Designing a minibinder against an Activator of Hsp90 ATPase homologue domain

The starting design was a 67-residue minibinder with three helices and a short C-terminal tail. Its target was an Activator of Hsp90 ATPase homologue 1/2-like C-terminal domain-containing protein from Chloroflexota. All structures and binding effects described here were computed, and none was measured.

Target sequence: MTTIEHPDRTLVIERVFDAPRELVYAAWTDGDKIDSWWGPSMMTTKTVARDFSVGGSWQYEMFIPDGKSMGKIVVNSYTQIVPNEKIVWNEQLAGDDSNRVEITLLFEDAGEETKLTMFILHDTPEQKDMNESGGMLMGFNMTLDSFTEFVAQQSA

Starting binder: MKKKKDPDSPEAIAIKRRVMELAKRMHDGDASPEVVKEFTDSIKEYLDDVENPLPLFKALGGMAPPR

Here is the predicted structure of the unmutated complex.
């Protein structure tokens, strides 16, 4: 059981998926599998650069339904990768580290199933409260609903 | 010079919440042209008015690797 070091500024999301841990991890990290379940259908994400390794990053741009860019590059910088167990990255806008967060994903066996835990560590409790109030958990839950459907299809 | 709002201001939070309510409606199957337009317009309002829009990117489910 992982102890939360900064509970006053960390948001936590847990989901159980009916699939072995290796399948859930591969679905999350493999570009071919992520493209099968990722994202709200009304938005488009274009990768600018991706290097899935410690010290590498994933950089992307988002487009709204009329095709207009949201005008910023998001940079996800990987600081720890433990295959099938843990991924840690820092997330910010290119050139602007205000509102930066550190995200930790844990993949744990739960019998034949997988427990996925996402820790979203903020710099301050105020930033955490703002993100929570502004619908961050709603957005993540919608994405995880889609992932649940994808995983169910793989296990059927 | 236009001064953008702090992303943790009540005004910025309200716009972001509206965006997420519309996203939820579309997720649940209501993707009429009117809903899509309002969703798009609300995002543009946020981008025009709010400094550092990363919280909106996160709210749209967008910070896990999309690959």
């Amino acid at each position: 059981m992982t102890t939360i070091e900064h509970p006053d500024r960390t948001l936590v999301i847990e989901r159980v998926f009916d699939a072995p841990r290796e399948l859930v991890y591969a679905a999350w990290t493999d570009g071919d599998k992520i493209d099968s379940w990722w994202g709200p259908s009304m938005m488009t994400t274009k990768t600018v650069a991706r290097d899935f390794s410690v010290g590498g990053s994933w950089q992307y741009e988002m487009f709204i339904p009329d095709g207009k860019s949201m005008g910023k590059i998001v940079v996800n910088s990987y600081t720890q990768i433990v295959p099938n167990e843990k991924i840690v990255w820092n997330e910010q806008l290119a050139g602007d580290d205000s509102n930066r967060v550190e995200i930790t994903l844990l993949f744990e066996d739960a019998g034949e199933e997988t427990k996925l835990t996402m820790f979203i560590l903020h710099d301050t409790p105020e930033q955490k409260d703002m993100n929570e109030s502004g619908g961050m958990l709603m957005g993540f839950n919608m994405t995880l609903d889609s992932f649940t459907e994808f995983v169910a299809q793989q296990s059927a | 010079m236009k001064k953008k709002k702090d992303p943790d201001s009540p005004e910025a939070i309200a716009i972001k919440r509206r965006v997420m309510e519309l996203a939820k409606r579309m997720h649940d199957g209501d993707a009429s042209p009117e809903v899509v337009k309002e969703f798009t317009d609300s995002i543009k309002e946020y981008l025009d008015d709010v400094e550092n829009p990363l919280p909106l990117f996160k709210a749209l489910g967008g910070m896990a690797p999309p690959r």

The binder's first helix lay along the target's M130 to M142 stretch and reached target M42. The second rested against the target loop carrying I64, P65 and D66. The third covered target M70, K72, V74 and L93, while the tail lay among aromatic target residues, including W38, W58 and W89.

Each variant was compared with the parent sequence, meaning the best design up to that point. Residues below belong to the binder unless marked as the target's.

1. K58->T changed a third-helix lysine that hydrogen-bonded to the target's N99 backbone and touched target V101 and M136. The variant was a better predicted binder and became the parent sequence. Threonine kept only the M136 contact, and the binder shifted, bringing M20 against target M138 and H27 against target D145. A short, uncharged side chain may have settled more easily beside the methionine.

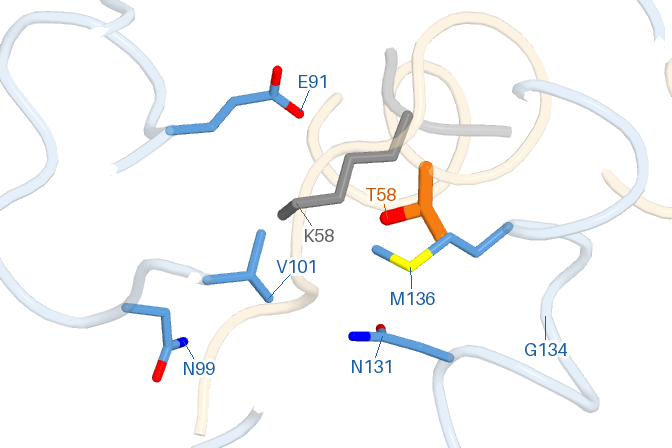
K58->T near target N99, V101 and M136, with the old side chain gray, the new one orange and target residues blue. Each close-up shows one of several predicted models, with close polar atoms joined by dashes; some don't hold up in repeat predictions, and the text doesn't count them.

2. T58->S, A64->Y and P66->Y came together. T58 had rested on target M136, while the tail residues A64 and P66 now only grazed the area around target N99. The combination was predicted to diminish binding and was dropped. The binder moved, serine lost M136, and neither tyrosine found a firm contact. Losing threonine's methyl group or enlarging the tail could each have contributed.

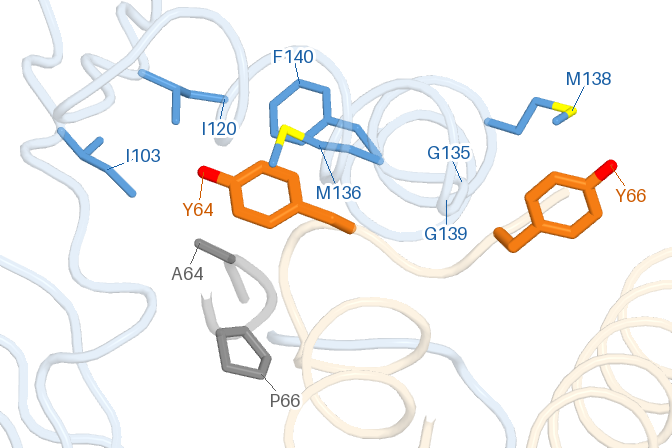
A64->Y and P66->Y near target M136, M138 and F140, with the old binder laid onto the new pose.

3. L47->N replaced a second-helix leucine touching target M70, and A64->G removed a methyl group lying loosely near target N99 and V101. This was a poorer predicted binder and was not kept. Asparagine made no lasting contact, glycine only brushed the target, and the binder repositioned. A polar amide was probably a weak partner for methionine, although glycine's flexibility may also have mattered.

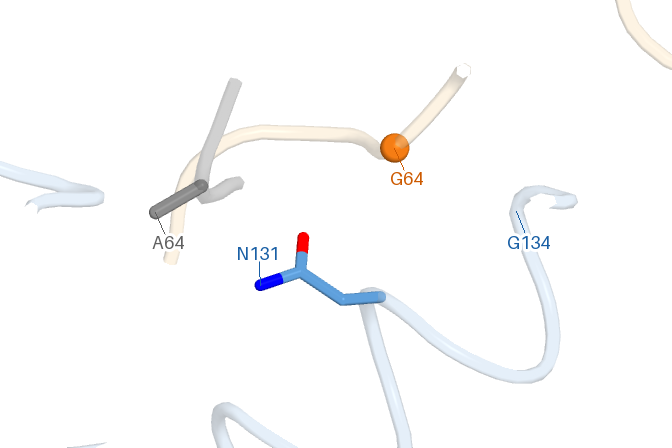
A64->G near target N131 and G134, with the old binder laid onto the new pose.

4. F57->L removed a third-helix ring that touched target M70, K72, V74 and L93, while R67->K changed the last residue, which skimmed target S98 and N99. The pair was predicted to be severely damaging and was discarded. Leucine exchanged L93 for target M62, and lysine ended up at target R50, far from the arginine's position. The rearrangement may explain the loss, but neither change could be blamed individually.

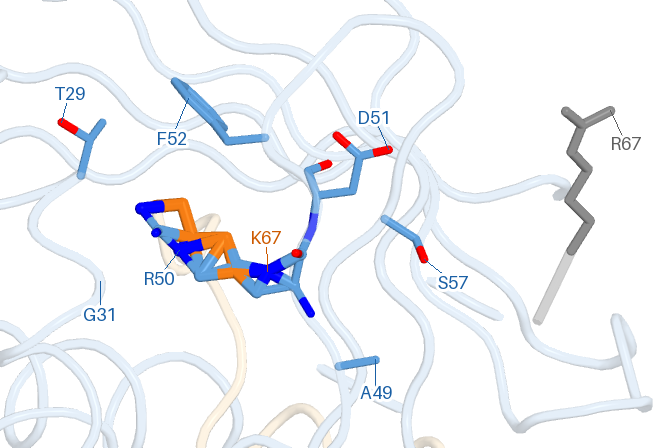
R67->K near target A49, R50 and D51, with the old binder laid onto the new pose.

5. V19->I, K44->Y and L54->F changed one residue in each helix. V19 had no regular target partner, K44 touched target I64 and K68 and formed a salt bridge with target D66, and L54 touched target L93. The set was predicted to be tolerated, leaving the parent sequence in place. Isoleucine stayed clear of the target, tyrosine hydrogen-bonded to D66, and phenylalanine spread across target E91 to L93 and N99 to V101. These gains may have merely offset the salt bridge and other contacts lost as the binder shifted.

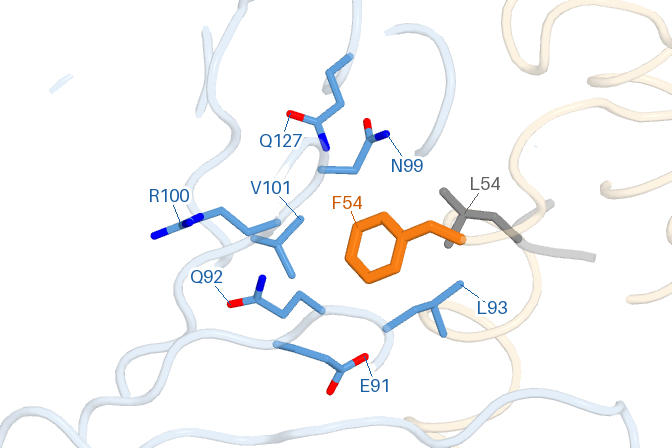
L54->F beside target E91, Q92, L93, N99, R100 and V101.

6. T40->F, P53->A and A64->V replaced a threonine against target I64 and D66, a proline against target K72, and the loosely placed tail alanine. They were predicted to diminish binding sharply and were dropped. The variant could not be placed reliably on the target, so contacts offered no explanation.

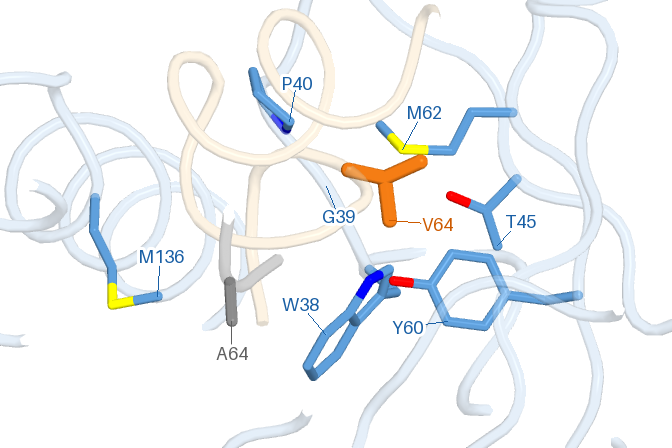
A64->V near target W38, Y60 and M62, with the variant laid onto the earlier design's pose.

7. T40->N changed the second-helix threonine beside target I64 and D66. It came with P65->A, at a tail proline that touched target N131 and hydrogen-bonded through its backbone to target N99. The pair was predicted to boost binding and was carried forward. N40 added contact with target P65, and the A65 backbone bonded to both N99 and N131. Alanine has a backbone NH that proline lacks, which may have helped anchor the tail, though the two changes were not separated.

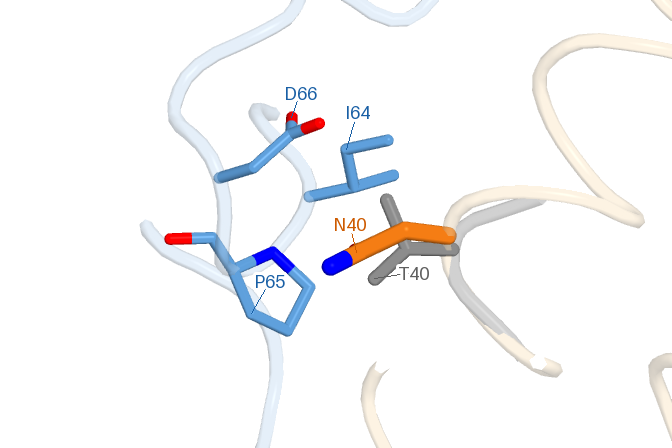
T40->N against target I64, P65 and D66.

8. A64->S added a hydroxyl to a tail residue that now rested on target N99. This was predicted to be tolerated, and the parent sequence stayed. Serine touched target V101 and hydrogen-bonded to target Q127, N131 and the N99 backbone, but A65 lost its own bond to N99. New hydrogen bonds can gain little when they displace existing ones, including those to water.

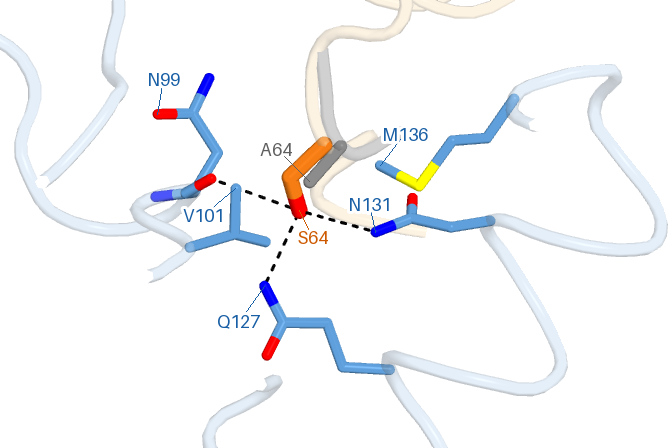
A64->S among target N99, V101, Q127 and N131.

9. V36->T changed a second-helix valine touching target P65, and F57->L again removed the ring from target M70, K72, V74 and L93. Predicted binding was essentially unchanged, and the pair was not adopted. Threonine, similar in shape to valine, kept P65. Leucine kept only M70 and K72, while A59 gained a backbone hydrogen bond with target G139. The large loss in variant 4 therefore probably involved R67->K or that earlier parent sequence.

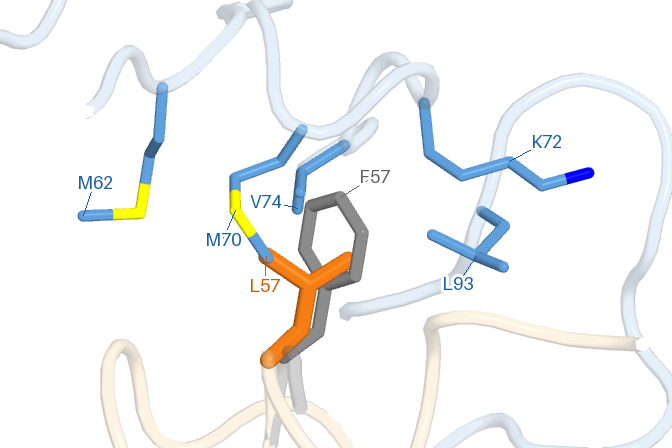
F57->L near target M62, M70, K72, V74 and L93.

10. F57->H put a smaller, polar ring in place of the phenylalanine on that same target patch. It was predicted to be damaging and was not kept. Histidine retained target V74 and L93 but lost target M70 and K72. Since leucine had been tolerated in variant 9, hydrophobic character seemed to matter more here than aromaticity.

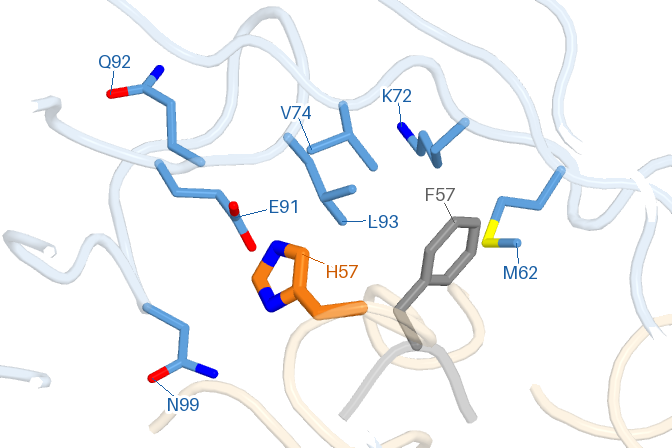
F57->H near target K72, V74 and L93.

11. P66->A replaced a tail proline in glancing contact with target N99 and M130. The change was predicted to be neutral, so the parent sequence stood. Alanine only brushed target S98 and N99, suggesting that little had been gained or lost.

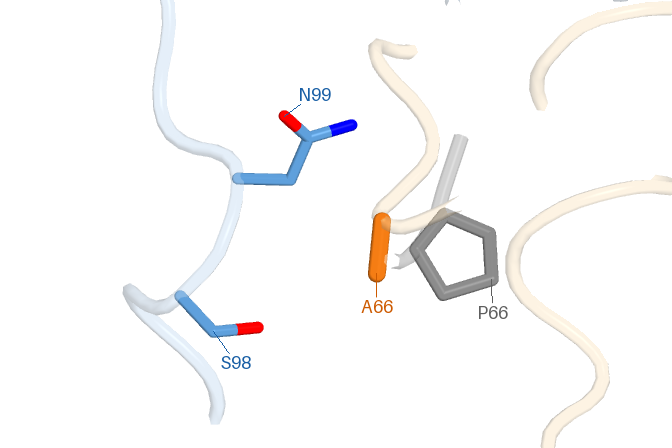
P66->A near target S98 and N99.

12. I43->L changed a second-helix residue touching target I64 and M70, and L60->W enlarged a third-helix residue touching target M43 and M70. The result was a much poorer predicted binder and was discarded. Both positions lost M70, and the binder shifted. Tryptophan instead met target M62 and made a backbone hydrogen bond to target Y60. Its bulk, or the altered branching at position 43, may have disrupted a close fit.

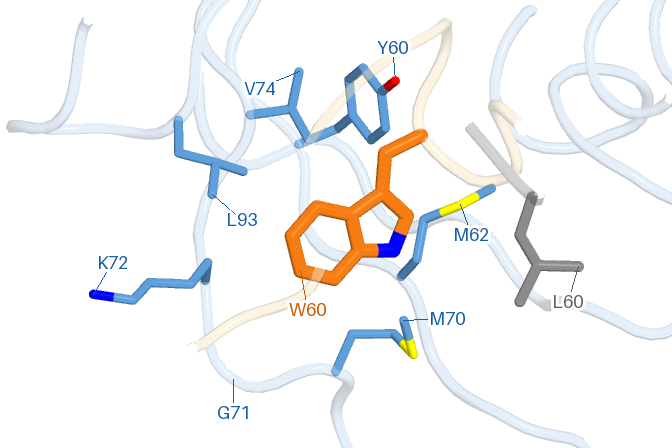
L60->W near target Y60, M62 and M70, with the old binder laid onto the new pose.

13. K2->P changed an N-terminal lysine with no persistent target contact. It was predicted to be tolerated and was not carried forward. Proline also stayed off the target, which probably explained the lack of effect.

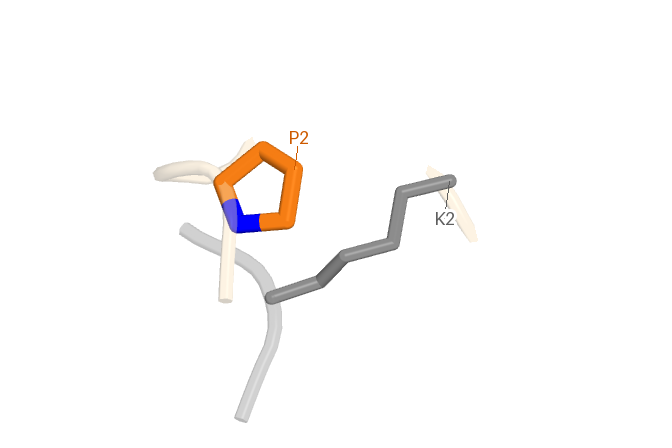
K2->P, with no target residue close enough to be drawn.

14. L47->M replaced the leucine against target M70, and A65->G changed the tail residue whose backbone bonded to target N99 and N131. Together they were predicted to be damaging and were dropped. Methionine kept M70, but glycine lost both bonds and the binder moved. A more flexible tail was a plausible cause, though glycine was not tried alone here.

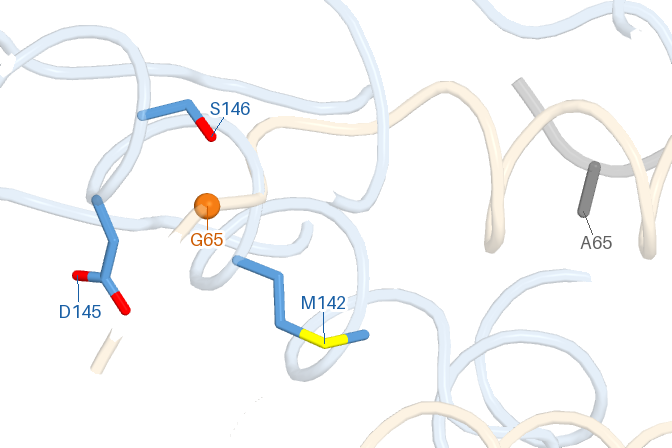
A65->G near target M142, D145 and S146, with the old binder laid onto the new pose.

15. F39->W, G61->F and A65->S each added bulk. F39 had touched target M42, M43, I64 and P65, G61 had lain loosely near target M62 and F140, and the A65 backbone had bonded to target N99 and N131. This was a poorer predicted binder and was set aside. Tryptophan kept the same partners, F61 reached target P40, M43, M62 and M70, and serine bonded to N131 but not N99. With A23 losing target M42 and L60 losing target M70, the larger rings may have crowded their neighbours.

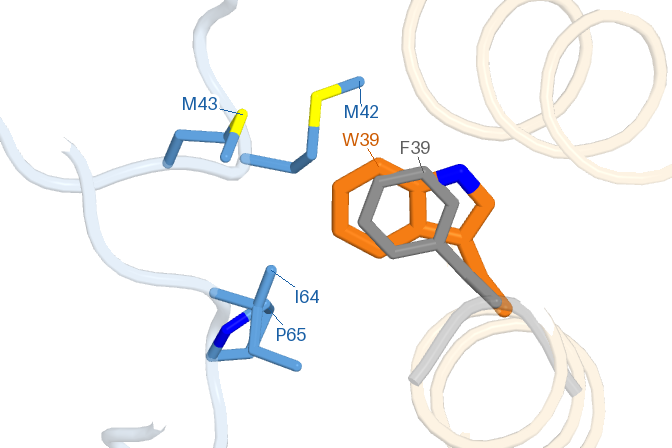
F39->W against target M42, M43, I64 and P65.

16. V36->T, M63->V and P66->A were combined. V36 had touched target P65, M63 had covered target V74 and E91 to L93, and P66 had grazed target N99 and M130. The combination was predicted to be advantageous and became the parent sequence. T36 kept its contact, and V63 kept all but target Q92. A66 settled against M130 and made a backbone hydrogen bond to target N131. The other two changes had appeared in neutral variants, so the compact valine may have helped reseat the tail, but it was never tested alone.

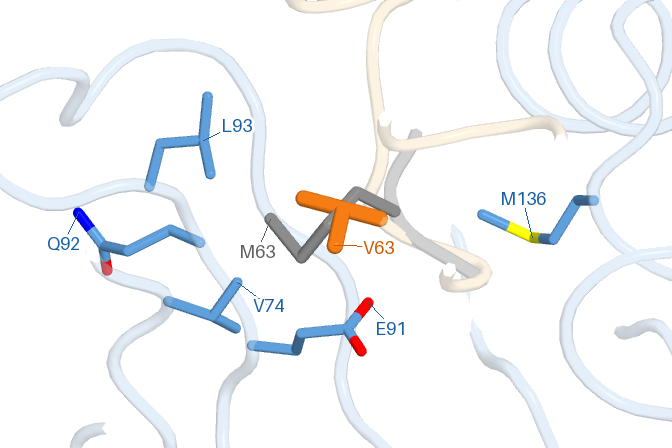
M63->V against target V74, E91, Q92 and L93.

17. N40->D introduced a negative charge at the asparagine touching target I64, P65 and D66. It was predicted to be tolerated, and the parent sequence was retained. Aspartate kept those contacts and hydrogen-bonded to the D66 backbone, a gain perhaps cancelled by repulsion from that residue's like charge.

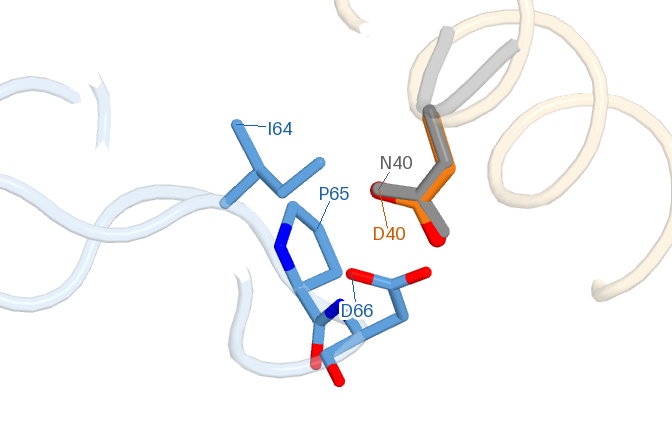
N40->D beside target I64, P65 and D66.

Variant 16 was the best design overall, a far better predicted binder than the start, with a confidently modelled interface. It carried V36->T, T40->N, K58->T, M63->V, P65->A and P66->A.

Final binder: MKKKKDPDSPEAIAIKRRVMELAKRMHDGDASPEVTKEFNDSIKEYLDDVENPLPLFTALGGVAAAR

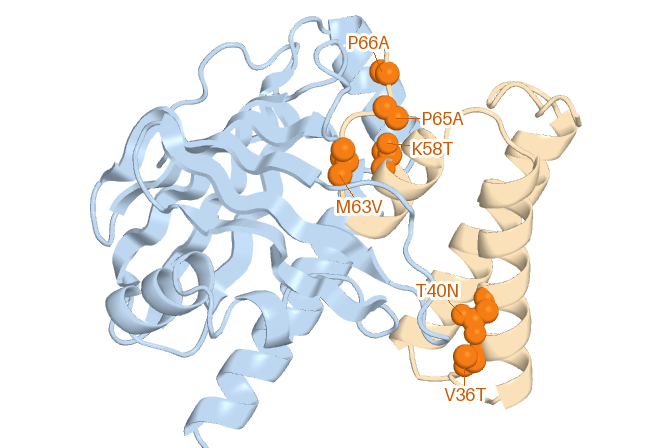
The final complex, with the target pale blue, the binder pale orange and side chains that differ from the start shown as orange spheres.

For this target, the predictions favored a hydrophobic centre of moderate-sized side chains. F39 and I43 covered target M42, M43, I64 and M70, while F57 lay across target M70, K72, V74 and L93. Position 57 accepted leucine in one setting but fared worse as histidine. Threonine was preferred to lysine at position 58, beside target M136.

Around this centre, the best design had polar residues at positions 40 and 44, facing target D66, and M20, A23 and H27 along target M138, M142 and D145. Its tail was compact, with V63 against target V74 and L93, followed by alanines whose backbone at positions 65 and 66 bonded to target N131.

The predictions disfavored variants with glycine or tyrosine in the tail, asparagine at position 47, or large rings at positions 40, 60 or 61, although all of these came with other changes. Extra contacts alone did not reliably improve predicted binding.